Q: The binder, a nanobody, covers a patch of helices and loops on a carrier domain-containing protein from Pseudomonadota. What is that surface like?

The target sequence: MNENTVGTHTIDEIILIISEVLQLSDRVRQRMTAETQLLGAVPEFDSMAVVSVITALEEHYGFVIDDDEVEASTFETVGSLVDFVNGKLL

The starting nanobody: QVQLQESGGGLVQAGGSLRLSCAASGSLSSLALIGWYRQAPGKQRELVAHSVGRLLPFYADSVKGRFTISRDNAKNTVYLQMNSLKPEDTAVYYCNAYQKTPSGGLEEYWGQGTQVTVSS

Co-folded model of the target and the binder:
Amino acid sequence: MNENTVGTHTIDEIILIISEVLQLSDRVRQRMTAETQLLGAVPEFDSMAVVSVITALEEHYGFVIDDDEVEASTFETVGSLVDFVNGKLL
Amino acid sequence: QVQLQESGGGLVQAGGSLRLSCAASGSLSSLALIGWYRQAPGKQRELVAHSVGRLLPFYADSVKGRFTISRDNAKNTVYLQMNSLKPEDTAVYYCNAYQKTPSGGLEEYWGQGTQVTVSS
Repeated sequence: MNENTVGTHTIDEIILIISEVLQLSDRVRQRMTAETQLLGAVPEFDSMAVVSVITALEEHYGFVIDDDEVEASTFETVGSLVDFVNGKLL
Repeated sequence: QVQLQESGGGLVQAGGSLRLSCAASGSLSSLALIGWYRQAPGKQRELVAHSVGRLLPFYADSVKGRFTISRDNAKNTVYLQMNSLKPEDTAVYYCNAYQKTPSGGLEEYWGQGTQVTVSS
């Protein structure tokens, strides 16, 4: 009987996905929070990173993302990405 | 299997404009990373512009404000509008796409290139 709702575990899962895609150190990964800025703030989070994160999310969660479902603000922070994923999982 | 074919290159005077087109055949995701690279004689190929589908346009500093990348999903075609062209824009321009395969891998596709020559 775990605390697991999709929202609770989703942030940890998304941080791991981002960390793997960007090859971030454990130190950087452990400091990430919902408020951590991504697109435009982390130099490694460029357009190729966005494609790689989208691909990893689709593989991990088993859904498909279309371009009309996302916008630049979706990738602004860890939290905005988590919110998007939670919306897809409902 | 995706094939990319560029068109629209040619000879143009400095200050002029060209629009490059890249027609994609086959299945290309609406969220594919699509872009334009160029290679001038004696130089390495460099990124000019790319976008994730129609989102997140990125431009090299040397072309910001002069070039615009866009995509028409209905025509499965990517464009590069090039304005205020300079002699240093002379290069072969290549269309590129990068997407997920059904097996979960990532694939990269290149066109054969189109020559752009800007005379002073």

A: It has a largely hydrophobic stretch, including the target's M48, V50, V51 and I54, bordered by acidic residues such as E58 and D67. Numbering runs sequentially along each chain, with no antibody scheme. All structures here are predicted, and effects on binding are computed from them rather than measured. Each candidate is built from the best design so far and compared with it.

Q: The first candidate has L106Y, in the binder's CDR3. How does it fare?

A: Predicted binding is weaker. The leucine rests against the target's T55, and the tyrosine variant cannot be placed reliably. The larger ring may fit poorly against this helix, and leucine stays.

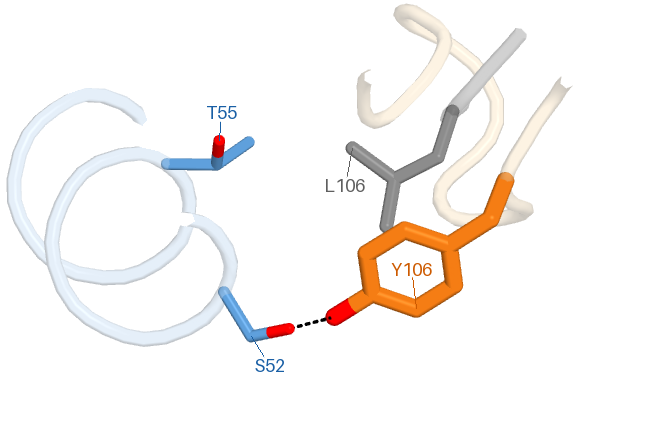
L106Y near the target's S52 and T55, with the old side chain gray, the new one orange and target residues blue. These views use one predicted model apiece and draw its polar contacts as dashes; the text counts only contacts that most of the models share.

Q: What about L56S, in CDR2?

A: It is inferior by the score. Leucine lies against the target's L39, V50 and A72, a nonpolar patch that a small, polar serine probably cannot cover. The variant's pose is uncertain, and the mutation is dropped.

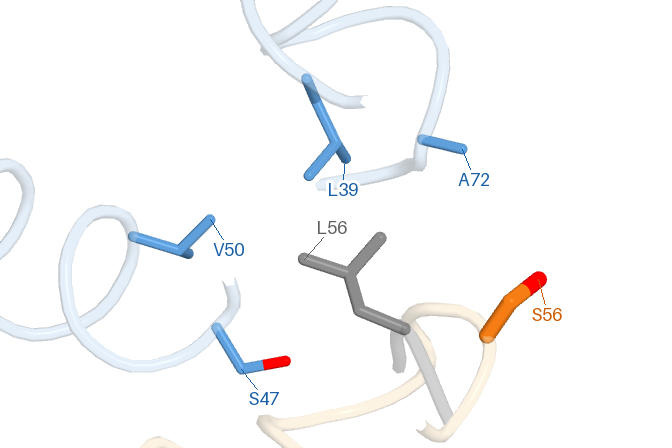
L56S with the target's L39, S47, V50 and A72.

Q: And S30R in CDR1 together with Y98W in CDR3?

A: The calculation sees little difference. The binder's S30 hydrogen-bonds to the backbone of the target's D67, and its Y98 touches the target's M48. With no dependable pose, what the larger replacements do is unclear, and neither is kept.

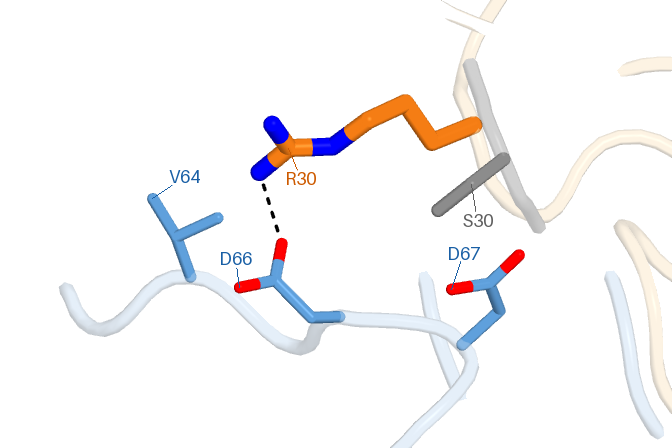
S30R beside the target's V64, D66 and D67.

Q: What happens with H50S in CDR2 plus Y98V?

A: Predicted binding is about the same. The histidine meets the target's S47 and the tyrosine meets M48. Shrinking both at no evident cost suggests that neither ring is essential at this stage, though the pose is again uncertain. The starting design remains the best so far.

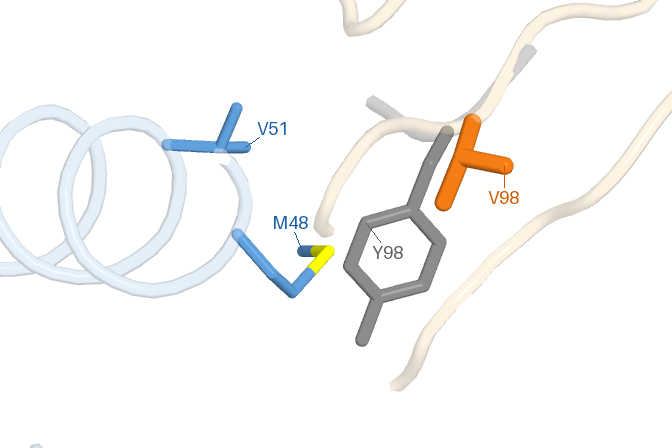
Y98V with the target's M48 and V51.

Q: How about L56Y, paired with S103G in CDR3?

A: The pair is predicted to boost binding. Tyrosine keeps leucine's contacts with the target's L39, V50 and A72 and extends to F75. It also hydrogen-bonds to the backbone of the target's E71, while its own backbone bonds to S47. Binder position 103 has no lasting contact before or after. The ring is a plausible cause, but the mutations are not separated, and both carry forward.

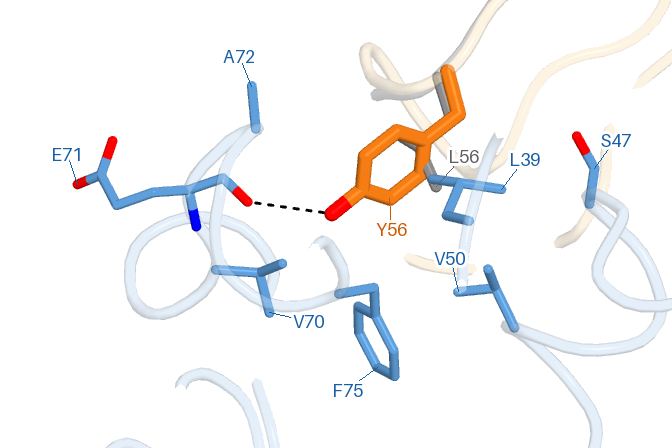
L56Y among the target's L39, S47, V50, V70, E71, A72 and F75.

Q: What does A32R, in CDR1, do?

A: It is superior by the score. Alanine makes no consistent contact, whereas arginine lies along the target's V51 and I54, forms a salt bridge with E58 and hydrogen-bonds to the backbone of I65. Its long aliphatic stem and charged tip seem well matched to a hydrophobic surface with an acidic rim.

The pose also shifts. The binder's H50 gains a hydrogen bond to the target's S47 and touches M48, and the binder's R54 reaches the target's D68. The binder's S30 and L31 lose contacts along the target's I65 to D67. This becomes the best design so far.

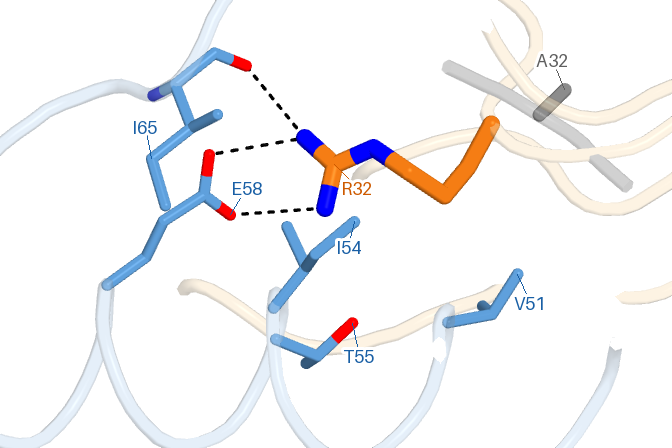
A32R with the target's V51, I54, T55, E58 and I65.

Q: And L55R, in CDR2?

A: Predicted binding barely changes. In the shifted pose, leucine covers the target's V50, V70, E71 and A72. Arginine instead forms a salt bridge with E71 and a hydrogen bond to the backbone of D68, while the binder's R32 loses touch with the target's I54. Polar gains may simply offset nonpolar losses, and the mutation is not adopted.

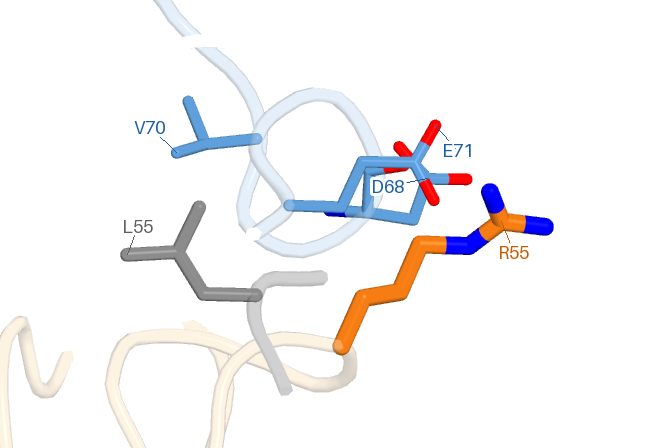
L55R with the target's D68, V70 and E71, the old binder laid onto the new pose.

Q: What about its neighbor, with R54A?

A: The calculation strongly disfavors it. The arginine sits against the target's D68 and E71, and its backbone hydrogen-bonds with that of V70. Alanine removes both reach and positive charge beside an acidic loop, which may be why no reliable pose emerges. Arginine stays.

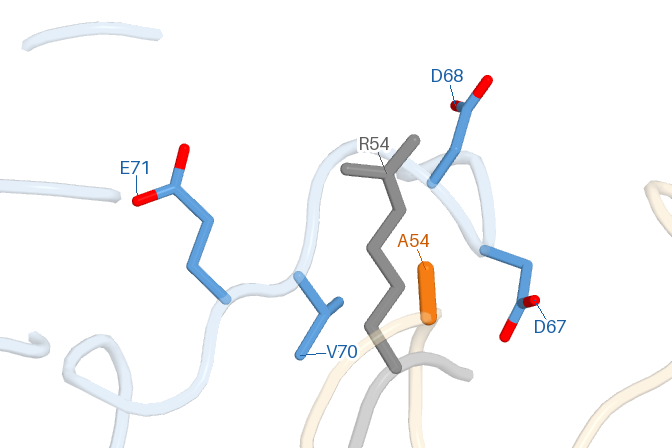
R54A with the target's D67, D68, V70 and E71.

Q: Suppose the candidate has R54F and F58Y, both in CDR2?

A: Predicted binding is much weaker. Phenylalanine offers bulk but no charge to the target's D68 and E71, while tyrosine adds a hydroxyl to a ring that lies against the target's L39, D46 and S47. The pose is uncertain and the blame cannot be divided, though losing the arginine fits the alanine result. Both are discarded.

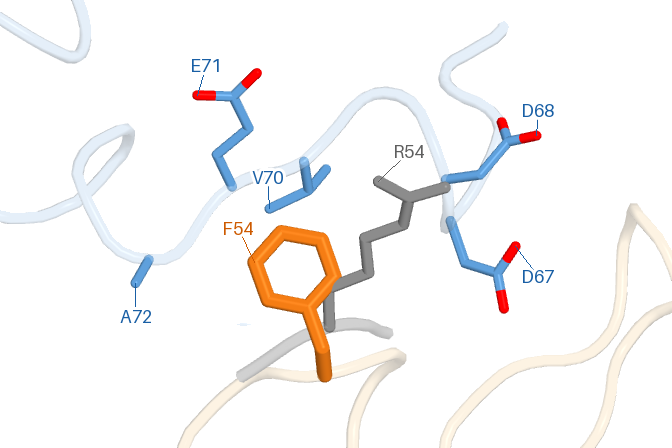
R54F with the target's D67, D68, V70, E71 and A72.

Q: How does L55N do alongside G104H in CDR3?

A: It is roughly level by the score. Asparagine gives up leucine's nonpolar contacts and hydrogen-bonds to the backbone of the target's D68, as arginine does at this position. The glycine only grazes the target's E59, and histidine finds no regular partner. Binder position 55 appears tolerant of polar side chains, but the best design so far is unchanged.

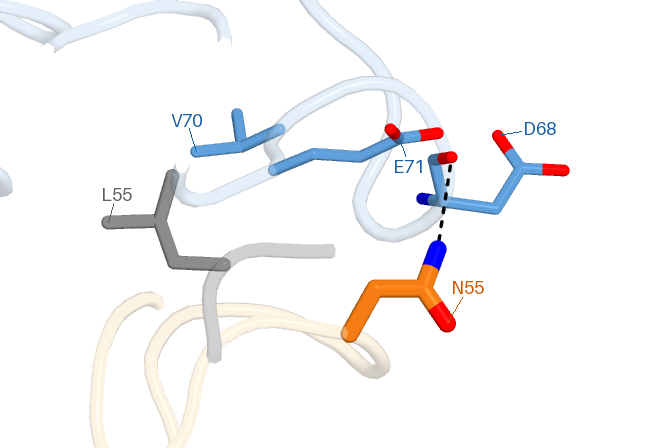
L55N with the target's D68, V70 and E71, the old binder laid onto the new pose.

Q: And G53D, also in CDR2?

A: It is predicted to diminish binding sharply. The glycine just brushes the target's D67 and V70, and the aspartate variant has no trustworthy pose. A negative charge near the acidic loop may be repelled, or the turn may need glycine's small size and flexibility. Glycine is retained.

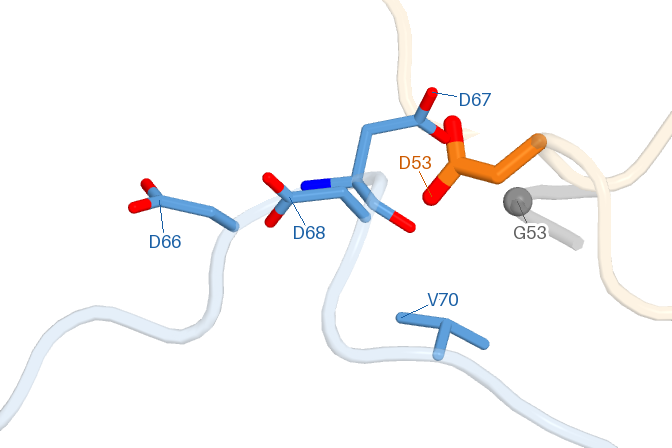
G53D with the target's D66, D67, D68 and V70, the variant laid onto the earlier design's pose.

Q: What if L55R is combined with Y56L?

A: The calculation favors this combination. In the best design so far, the binder's Y56 no longer holds any stable contact. Leucine in its place settles against the target's V50, V70, E71 and A72, the patch that the binder's L55 vacates. The new arginine touches the target's E71 and bonds to the backbone of D68, and the backbone hydrogen bond of the binder's R54 moves from the target's V70 to D67.

Since L55R alone is neutral, leucine at 56 appears to make the difference in this setting, probably by covering the hydrophobic patch. Both mutations are kept.

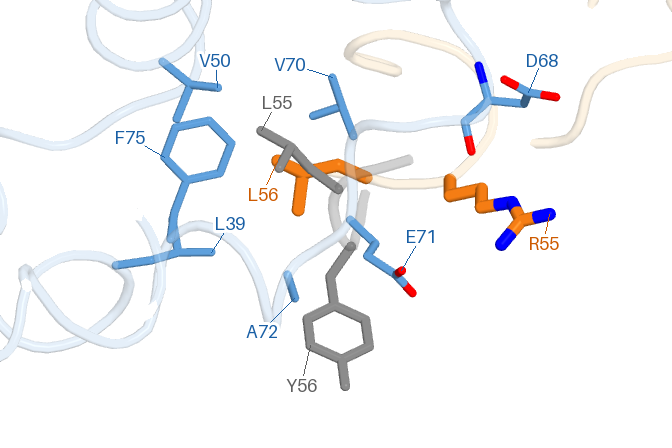
L55R and Y56L with the target's L39, V50, D68, V70, E71, A72 and F75, the old binder laid onto the new pose.

Q: What comes of R55I with L106F?

A: That candidate is inferior by the score. Isoleucine touches the target's D68, V70 and E71 but loses arginine's hydrogen bond, and the binder's L56 slips off the target's V50. Phenylalanine meets the target's V51 just as leucine now does, so the ring brings no new partner. Either mutation could be responsible, and neither is retained.

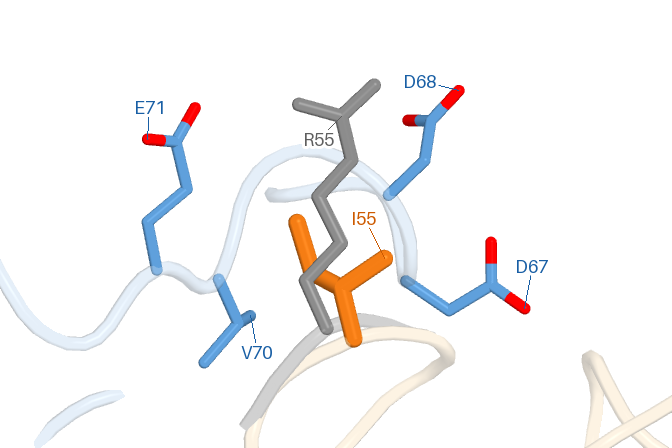
R55I with the target's D67, D68, V70 and E71.

Q: And S30M in CDR1 with Q99A in CDR3?

A: Predicted binding is stronger. Neither position holds a persistent contact with the target, before or after. Elsewhere, the binder's framework N73 gains a hydrogen bond to the target's D67, and the binder's L56 loses the target's V70. The contacts do not really explain the gain, but both mutations carry forward.

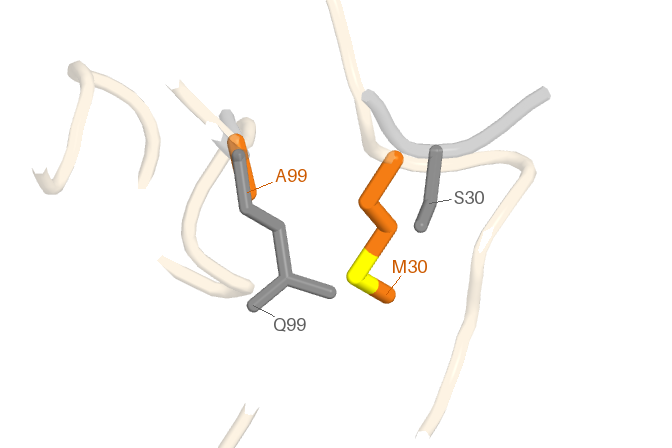
S30M and Q99A, with no target residue close enough to be drawn.

Q: What about L28I, in CDR1?

A: It is favored by the calculation. Neither side chain engages the target consistently, but the binder's R32 adds a salt bridge to the target's D67. The binder's L33 and L56 regain the target's S47 and V70, respectively, while its N73 loses the bond to D67. The beta-branched isoleucine may act indirectly by adjusting the loop. It is kept.

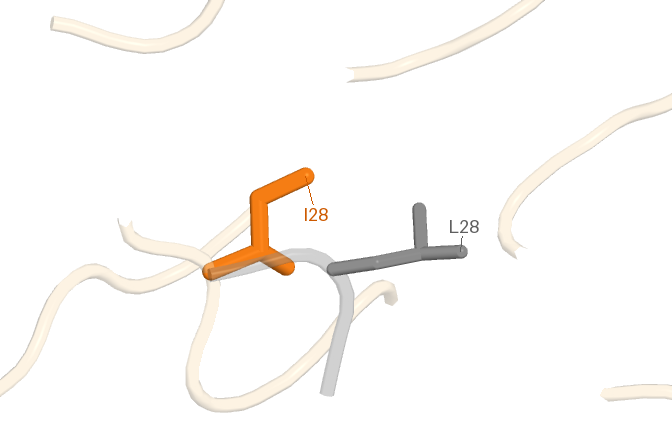
L28I, with no target residue close enough to be drawn.

Q: How does R32A fare together with R55L?

A: It is far inferior by the score. The binder's R32 bridges the target's E58 and D67 and lies along V51 and I54, while the binder's R55 now forms a salt bridge with the target's E71. Reverting both removes these charge pairs and leaves the pose uncertain. The earlier gain from A32R suggests that position 32 matters, but this candidate cannot apportion the loss. Both arginines stay.

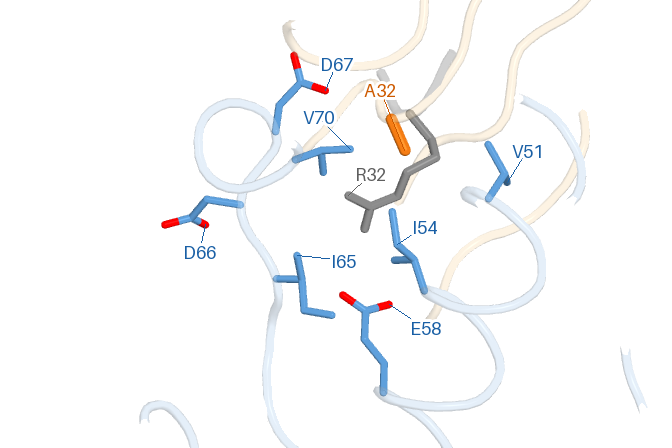
R32A with the target's V51, I54, E58, I65, D66, D67 and V70.

Q: Which design is best overall?

A: The one reached with L28I, which also carries S30M, A32R, L55R, Q99A and S103G, with position 56 back to leucine. Its predicted binding is far stronger than that of the start, and its interface is modelled with confidence.

Its sequence: QVQLQESGGGLVQAGGSLRLSCAASGSISMLRLIGWYRQAPGKQRELVAHSVGRRLPFYADSVKGRFTISRDNAKNTVYLQMNSLKPEDTAVYYCNAYAKTPGGGLEEYWGQGTQVTVSS

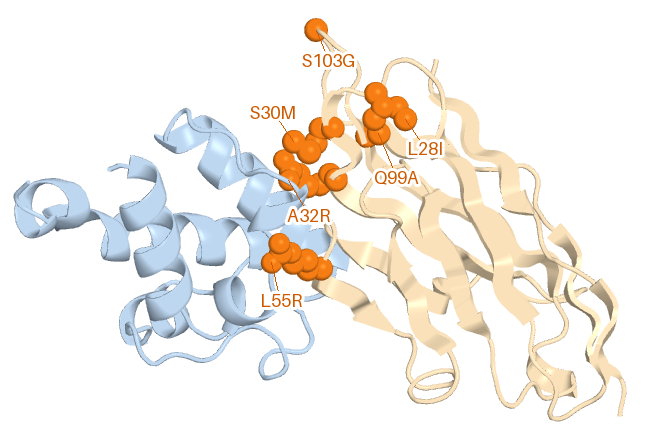
The whole final complex, with the target pale blue, the binder pale orange and side chains that differ from the start as orange spheres.

Q: What does this target want from a binder?

A: The predictions favor positive charge around a nonpolar core. The clearest cases are arginine at binder position 32, spanning the target's hydrophobic helix face to reach E58 and D67, and arginine at 54, pairing with D68. The binder's K100, framework R71 and R55 add salt bridges to the target's E58, D67 and E71, respectively, though position 55 is more forgiving.

Binder position 56 needs a hydrophobic side chain for the target's V50, V70 and A72, with leucine preferred beside R55. The binder's L33, V52, F58 and Y98 cover the target's L39 and its S47 to V51 stretch, and the binder's H50 hydrogen-bonds to S47.

The predictions argue against removing the binder's R54, replacing its G53 with an acid, shrinking position 56 to serine, or putting tyrosine at 106.